# Changing a minibinder against a MarR family regulator

The target was a DNA-binding transcriptional regulator of the MarR family, from Gammaproteobacteria.

Target sequence: MIHYTEDSVPTRLSIAHLIFLLNQHKDRLLEKYLKPFNITGAQFRVMRLIMVEQVDTPSELTRLLSIDSGAMTRMLDRLEQRNLLVRERCPNDRRQVRLKPTQEGIELSQEVHGLAADLLNELTGELSSDELSELYRIIRKILEPTGLMDEWSKEAKPE

Starting binder: GLTPKEFVEKYLEKFDKIIEDHKNGDKNALFNLMFTFTEAMGELERMAFEPEDGYFELAEKLYDARDKVFKILLKN

Predicted structure:
């Protein structure tokens, strides 16, 4: 369906600007919830990749996050200094060194994840349950042509 | 290369330019702010600035400056 013509494009605050503002508001809230833990969004994503995706080399982290390699090296050294991760030798090849979370890193990541509900409630707290459900439906509908939503449905499910 | 503070100051100057261009009749100021702020935050992430570099304070400076520019642009 065509909703806009050259003559009807908003000149001030369009849906594109609203999407931009909403995403930035979400990111600012994430920073707010990360600040008490003294970690950045990038550091948190590194810890999640190590813990959840079992990514354990600096080069793969650099590739996945598009972080400068020198910056990644400094970040990993600092996370190790904070005892959030360590370098361990591979059991099958003692010359290979792999990144592993420490117990403190696991606990920090779990604590930050436990704030997900607080973050989402602050983000959507002015919405009724019906409004939240409708927002979800509308966003998924807009994203359907991208094919990204198909990736979620390709996993094996009992249904 | 640029320090974290120098990266932020570079973008604060770009925000000032957006305001000036708006005063001179530029109709694209809101889109320019959107793209410029997105670029600034993307560079902060790619450089992986850390709390020891003042990341939280510098990021808030960018958010606050973006908010100020939005308010100026939306008044007209």

Every structure and every statement about binding here comes from computation, with no experimental measurement behind it.

1. The first candidate combined F56L and Y63E in the binder's third helix, and its predicted affinity was far lower than that of the starting design, the initial reference. F56 had rested against target K35, N38 and I39, while Y63 lay on target R28 and hydrogen-bonded to its backbone. The candidate could not be placed reliably on the target. Losing two aromatic rings probably removed important packing, though the cost cannot be divided between them.

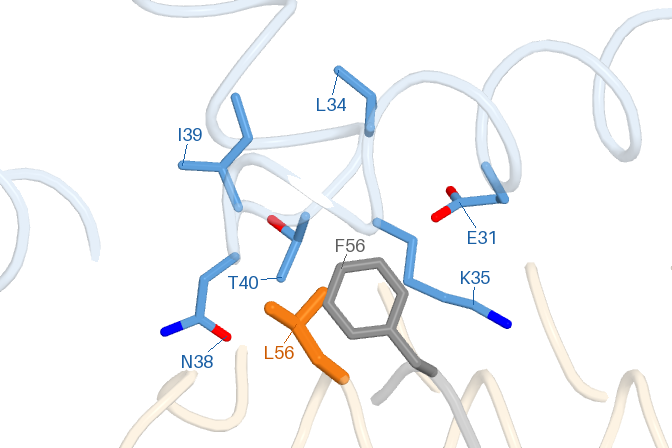
The F56L site with target K35, N38 and I39, showing the old side chain in gray, the new one in orange and target residues in blue. The close-ups each come from a single predicted structure, whose polar contacts are dashed; the text counts only contacts that most of the models share.

2. A48I, in the loop between the binder's second and third helices, was predicted to be strongly deleterious. The alanine had sat against target A71, and with isoleucine no dependable binding arrangement emerged. A contact between alanines can be a close fit, so the larger, branched side chain may have lacked room.

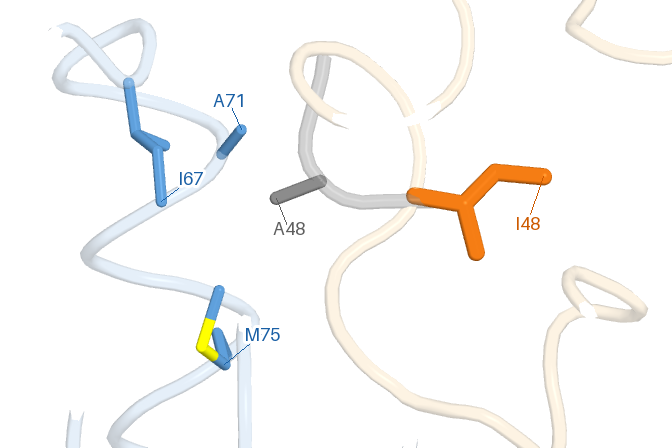
A48I near target I67, A71 and M75, with the candidate overlaid on the earlier design's pose.

3. With Y55N and E60W, both in the third helix, the modelled interaction got much weaker. Y55 had hydrogen-bonded to target E31 and packed against both it and target T40, and E60 had formed a salt bridge with target R28. The new complex was too uncertain to interpret. Asparagine lacks tyrosine's reach and tryptophan lacks glutamate's charge, so either change could have been responsible.

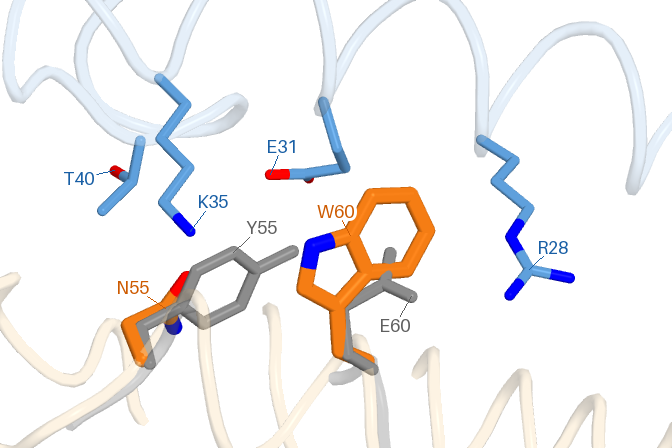
Y55N and E60W with target R28, E31, K35 and T40.

4. T38Y, in the second helix, lowered predicted affinity. The threonine had only grazed target F20 and Q24. Although tyrosine offers more surface, the candidate had no well-defined position on the target, perhaps because a large ring at this spot disturbed the packing of neighbouring binder residues.

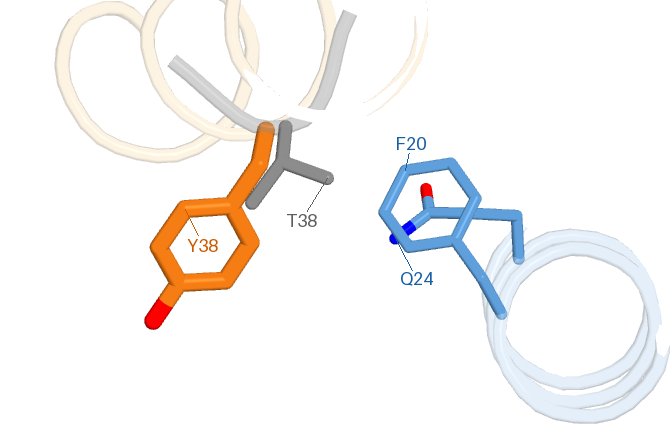
T38Y beside target F20 and Q24.

5. A59S, in the third helix, was predicted to be beneficial. The alanine had made no consistent contact with the target, whereas the serine hydrogen-bonded to target E31. Farther along the helix, binder F70 gained packing against target L13. The hydroxyl seems to have supplied a partner for the nearby carboxylate while adding very little bulk. This candidate became the reference.

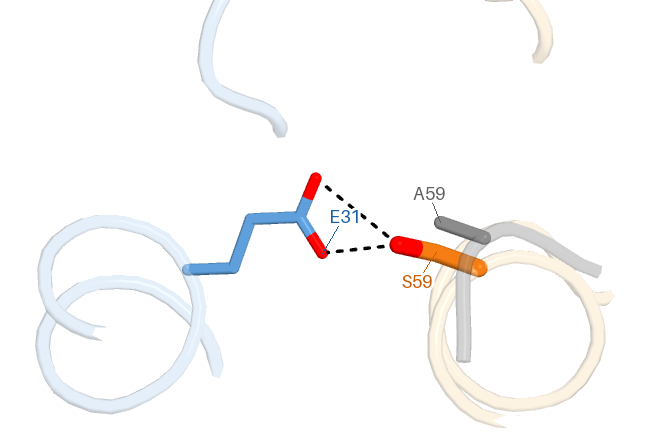
A59S and target E31.

6. R46E, in the second helix, was predicted to be neutral. The arginine's hydrogen bond to target D68 had run from backbone to backbone. Glutamate packed against target A71 and formed a salt bridge with target R74, and binder A48 gained a backbone hydrogen bond to target R78. However, the new carboxylate also lay near target D68, and that repulsion may have cancelled the gains. The reference stayed as it was.

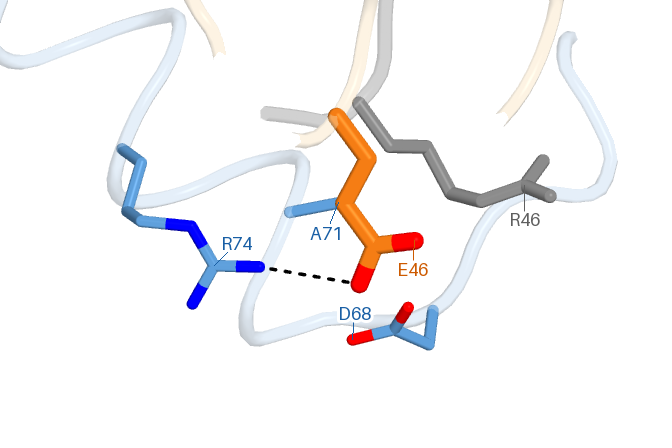
R46E with target D68, A71 and R74, the old binder superimposed on the new pose.

7. Pairing T38I with R66E weakened the modelled interaction. I38 packed against target F20, as did binder F37. In the third helix, R66 had hydrogen-bonded to target Q24 despite lying near the positive charge of target R28, whereas E66 merely brushed target F20 and L21. The lost hydrogen bond may have outweighed both the added packing and the relief of repulsion, but neither change was tested alone.

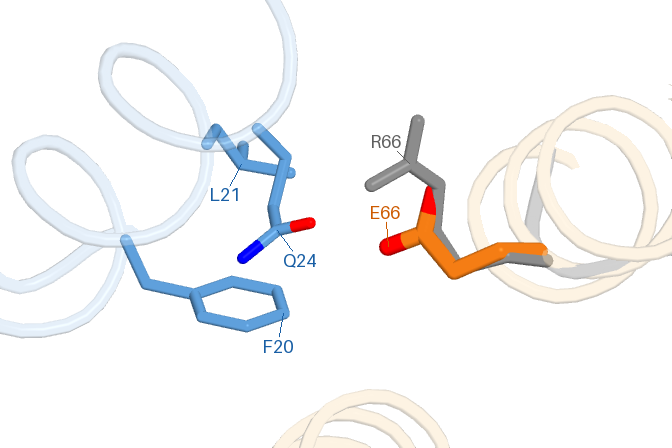
R66E with target F20, L21 and Q24.

8. For R46M together with R66T, predicted affinity was lower. M46 lay against target A71 in place of the backbone bond to target D68, and T66 met target F20 in place of the bond to target Q24. Binder F37 also picked up contact with target F20. Both positions had exchanged hydrogen bonds for nonpolar contacts, apparently a poor trade overall.

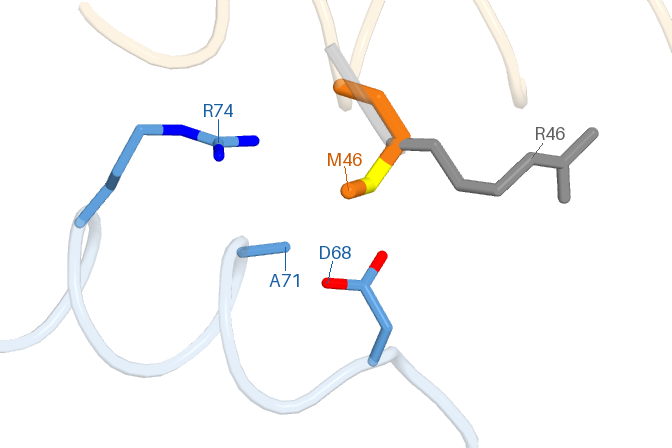
R46M near target D68, A71 and R74, with the old binder fitted onto the new pose.

9. L30P, in the second helix, was predicted to be deleterious. Leucine had spanned target R12 and H17, and proline kept only the contact with R12. Its shorter reach is a plausible explanation, and because proline has no backbone amide hydrogen, it may also have unsettled the helix.

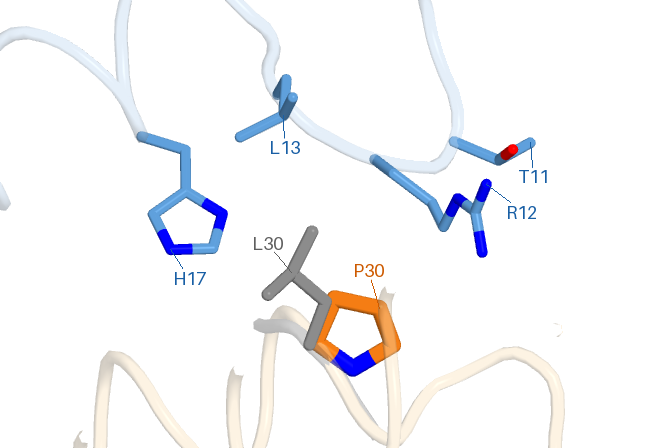
L30P with target T11, R12, L13 and H17.

10. The candidate carrying P51Q and R66N had a weaker modelled interaction. P51 had fitted against target N38 and T40, while glutamine made only glancing contact with target R78. Other loop contacts shifted: binder F49 gained packing on target A42, I67 and A71, and binder E50 lost its packing on target R78. Since N66 preserved the hydrogen bond to target Q24, loss of the rigid proline is a reasonable suspect, though the pair does not establish it.

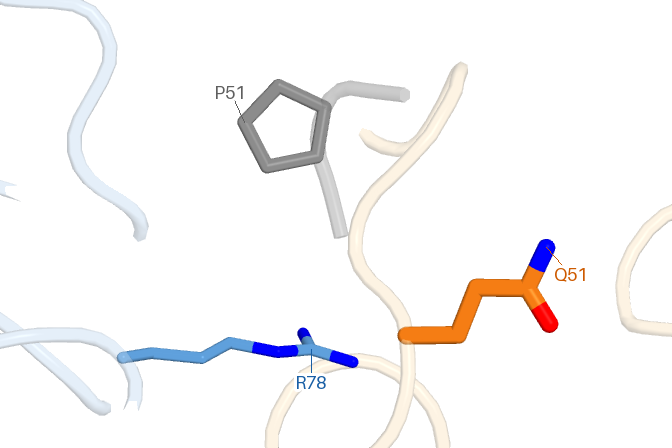
P51Q and target R78, with the old binder overlaid on the new pose.

11. Y63L on its own sharply reduced predicted affinity. In the reference, the tyrosine lay against target Q24 and R28, and with leucine no trustworthy complex was obtained. A flat ring can cover such long polar side chains in a way that a branched aliphatic group cannot. Hydrophobicity alone therefore seemed insufficient here, in keeping with the first candidate, which also lacked this ring.

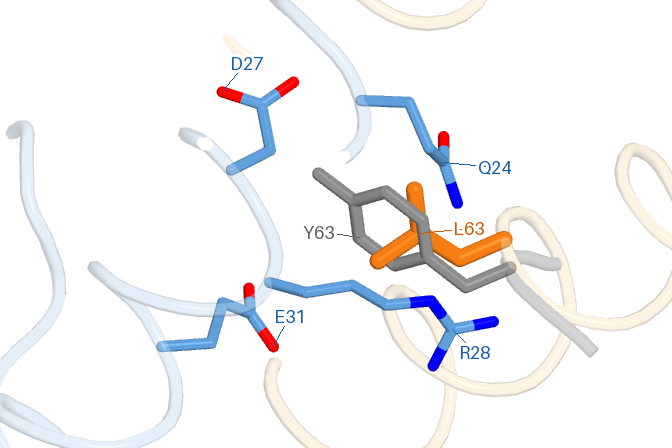
Y63L among target Q24, D27, R28 and E31.

12. With F56R, the modelled interaction got weaker. The phenylalanine had covered target K35, N38 and I39, and the arginine candidate's placement was too doubtful for contacts to be assigned. A positive charge would be expected to sit poorly beside that lysine and isoleucine, whereas a ring can pack against the nonpolar parts of both.

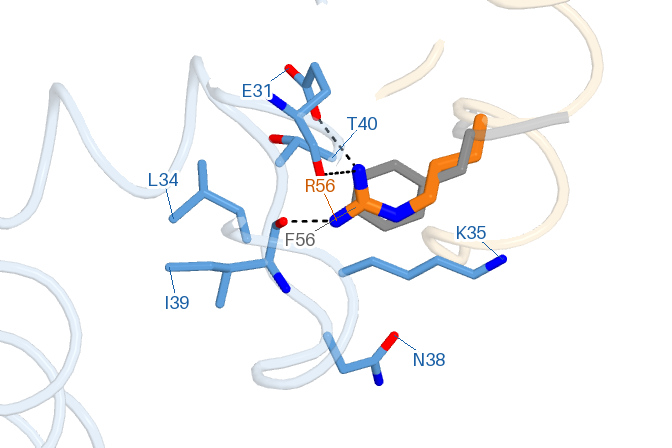
F56R with target L34, K35, N38 and I39.

13. E50D, in the binder loop, gave higher predicted affinity. Aspartate retained the packing and salt bridge that glutamate had made with target R78 and added a hydrogen bond to target Q43. Next to it, binder F49 gained a backbone hydrogen bond to target T40 and packing on target R74, while binder F31 reached target A16. Removing one methylene while keeping the charge probably let the loop seat more snugly. This candidate, carrying A59S and E50D, became the reference.

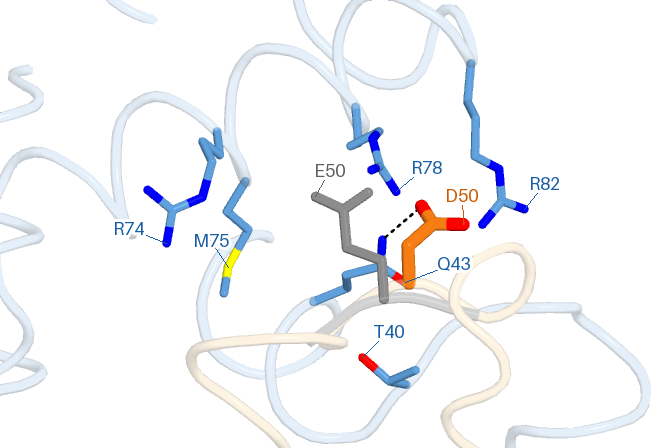
E50D with target T40, Q43, R74 and R78.

14. R46H combined with D50F was predicted to be highly deleterious. In this reference R46 made a backbone hydrogen bond to target R74, but H46 held no lasting contact. F50 packed against target Q43, R74, M75 and R78, giving up the aspartate's hydrogen bond and salt bridge. Binder F49 lost its packing on target R74 and R78, and binder F56 came away from target T40. New contacts, including a salt bridge from binder E52 to target R78, did not compensate. The added ring may have competed with F49 for an arginine-rich patch better served by an acid at position 50, although R46H could have contributed.

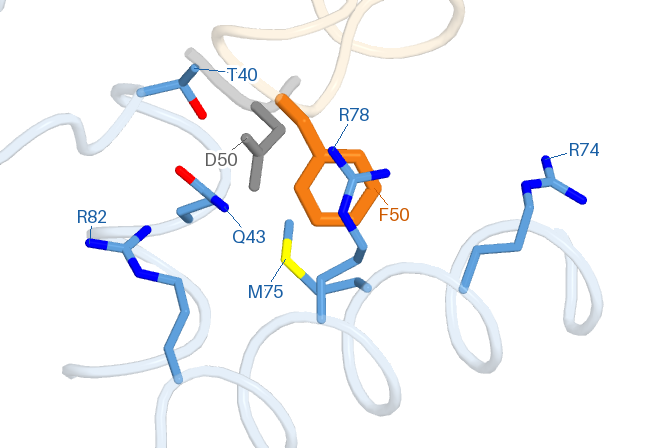
D50F with target Q43, R74, M75 and R78.

15. M41K and R46E, both in the second helix, made the modelled interaction stronger. Methionine had scarcely reached target E31, whereas lysine formed a salt bridge with it. E46 lost the backbone bond to target R74 and only skimmed target I67, D68, A71 and R74. Elsewhere, binder Y63 regained its hydrogen bond to the backbone of target R28, and binder L73 added a backbone hydrogen bond to target R12. The lysine is the likelier source of the gain, but it was never tried alone, and R46E had been neutral only in an earlier background. Both changes were carried into the new reference.

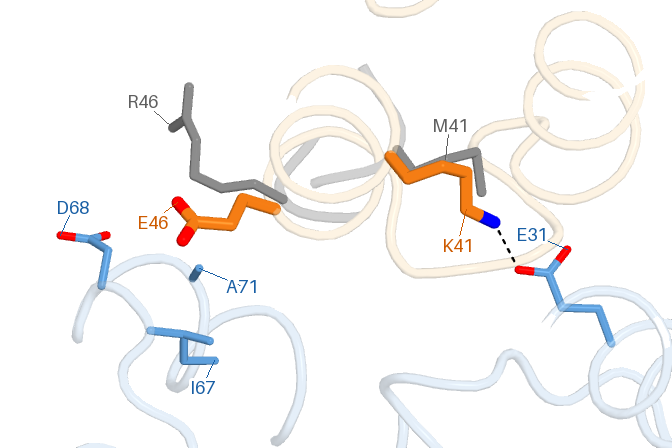
M41K and R46E with target E31, I67, D68 and A71.

16. K5E, in the first helix, resulted in lower predicted affinity. Neither lysine nor glutamate engaged the target consistently. Even so, binder F49 lost its backbone bond to target T40 and its packing on target R74 and M75, while binder R66 gained packing on target Q24. The contacts do not explain how the change produced these distant effects.

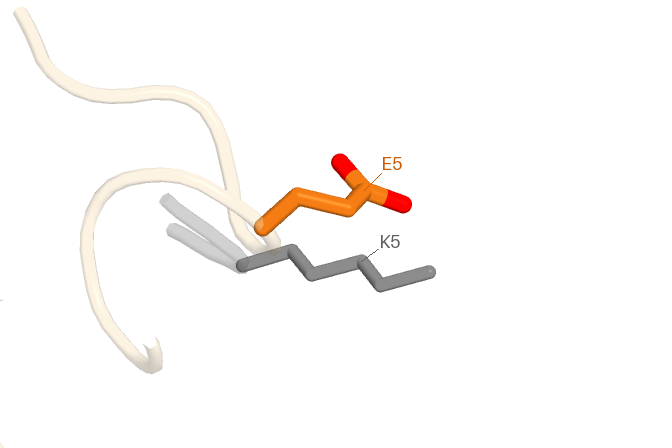
K5E, with no target residue near enough to be drawn.

17. The loop change F49D was predicted to be deleterious. Phenylalanine had lain across target R74, M75 and R78, with a backbone hydrogen bond to target T40. Aspartate made a salt bridge with target R78 and a backbone hydrogen bond to target Q43, and it both touched target M75 and bonded to its backbone. Binder F56 also lost contact with target T40. These polar interactions apparently could not replace the ring's broad packing, even on a positively charged surface.

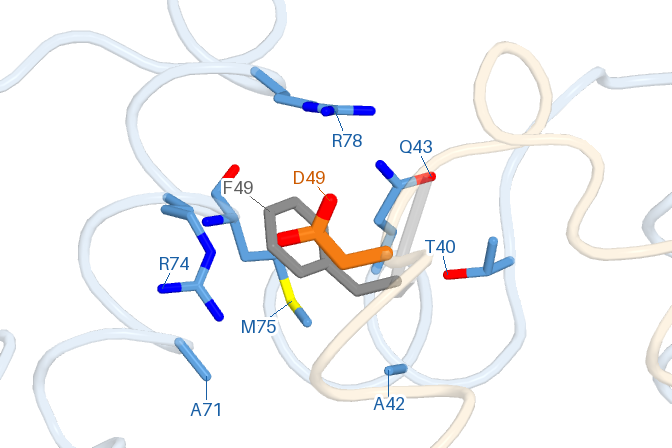
F49D with target T40, Q43, R74, M75 and R78.

18. When F31I was combined with the reversion S59A, predicted affinity was much lower. F31, in the second helix, had nestled against target A16, H17 and F20, but isoleucine made only marginal contact with H17. Alanine could not keep the serine's hydrogen bond to target E31. Binder M34 also lost its packing on target L21, and binder Y63 and R66 lost their hydrogen bonds to target R28 and Q24, respectively. The fifth candidate suggests that removing the serine cost something, and the missing ring probably added to it.

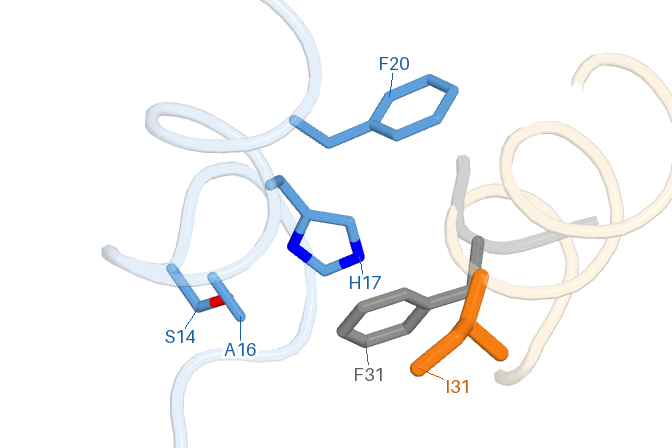
F31I with target S14, A16, H17 and F20.

19. F31L with the reversion D50E left the modelled interaction weaker. Leucine held on to target H17 but no longer packed against target A16 or F20. E50 kept the aspartate's interactions with target Q43 and R78, yet binder F49 and F56 both lost their contacts with target T40. This hints that aspartate's advantage lay in how it positioned the loop, although reduced packing at position 31 could also account for the result.

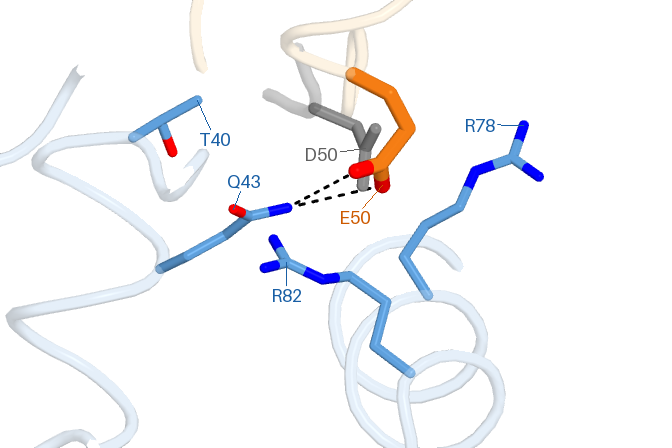
D50E with target T40, Q43, R78 and R82.

The best design overall was the fifteenth candidate, which carried M41K, R46E, E50D and A59S. Its predicted affinity was far higher than that of the starting binder, and its interface was modelled with confidence.

Final binder: GLTPKEFVEKYLEKFDKIIEDHKNGDKNALFNLMFTFTEAKGELEEMAFDPEDGYFELSEKLYDARDKVFKILLKN

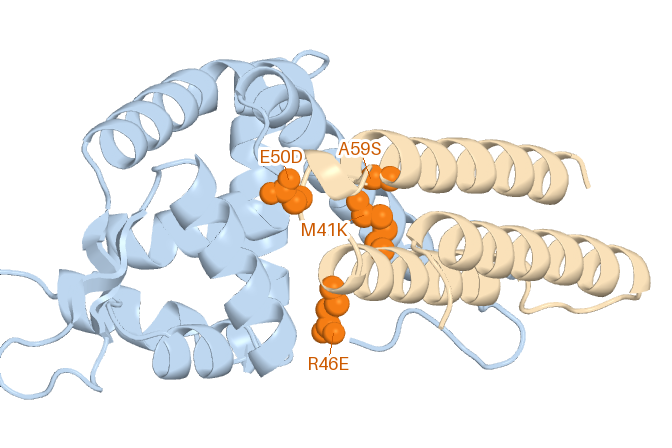
The whole final complex, with the target in pale blue, the binder in pale orange and side chains that differ from the start as orange spheres.

The predictions favored a binder that laid two helices and their connecting loop on the target, with aromatic side chains at the main packing sites. Binder F31 covered target A16, H17 and F20, supported by a leucine at position 30 against target R12 and H17. Binder F49 lay on target R74, M75 and R78, F56 on target K35, I39 and T40, and Y55 and Y63 combined packing with hydrogen bonds at target E31 and R28. Every candidate that removed one of these rings had lower predicted affinity, although only positions 49, 56 and 63 were tested singly.

Around those rings, the models preferred polar groups of suitable charge and length. Target E31 was met by a serine at binder position 59 and a lysine at 41, and target Q43 and R78 by a short acid at 50, next to the retained P51. The best design also kept binder E60, D64 and D67 around target R28, and a hydrogen-bonding side chain at 66 for target Q24. Position 46 accepted either arginine or glutamate.

The predictions argued against isoleucine at 48 and tyrosine at 38, probably for their bulk, against proline at 30, and, for unclear reasons, against glutamate at 5. They also disfavored replacing an interface ring with a charge, or giving up established hydrogen bonds and salt bridges for extra nonpolar contact.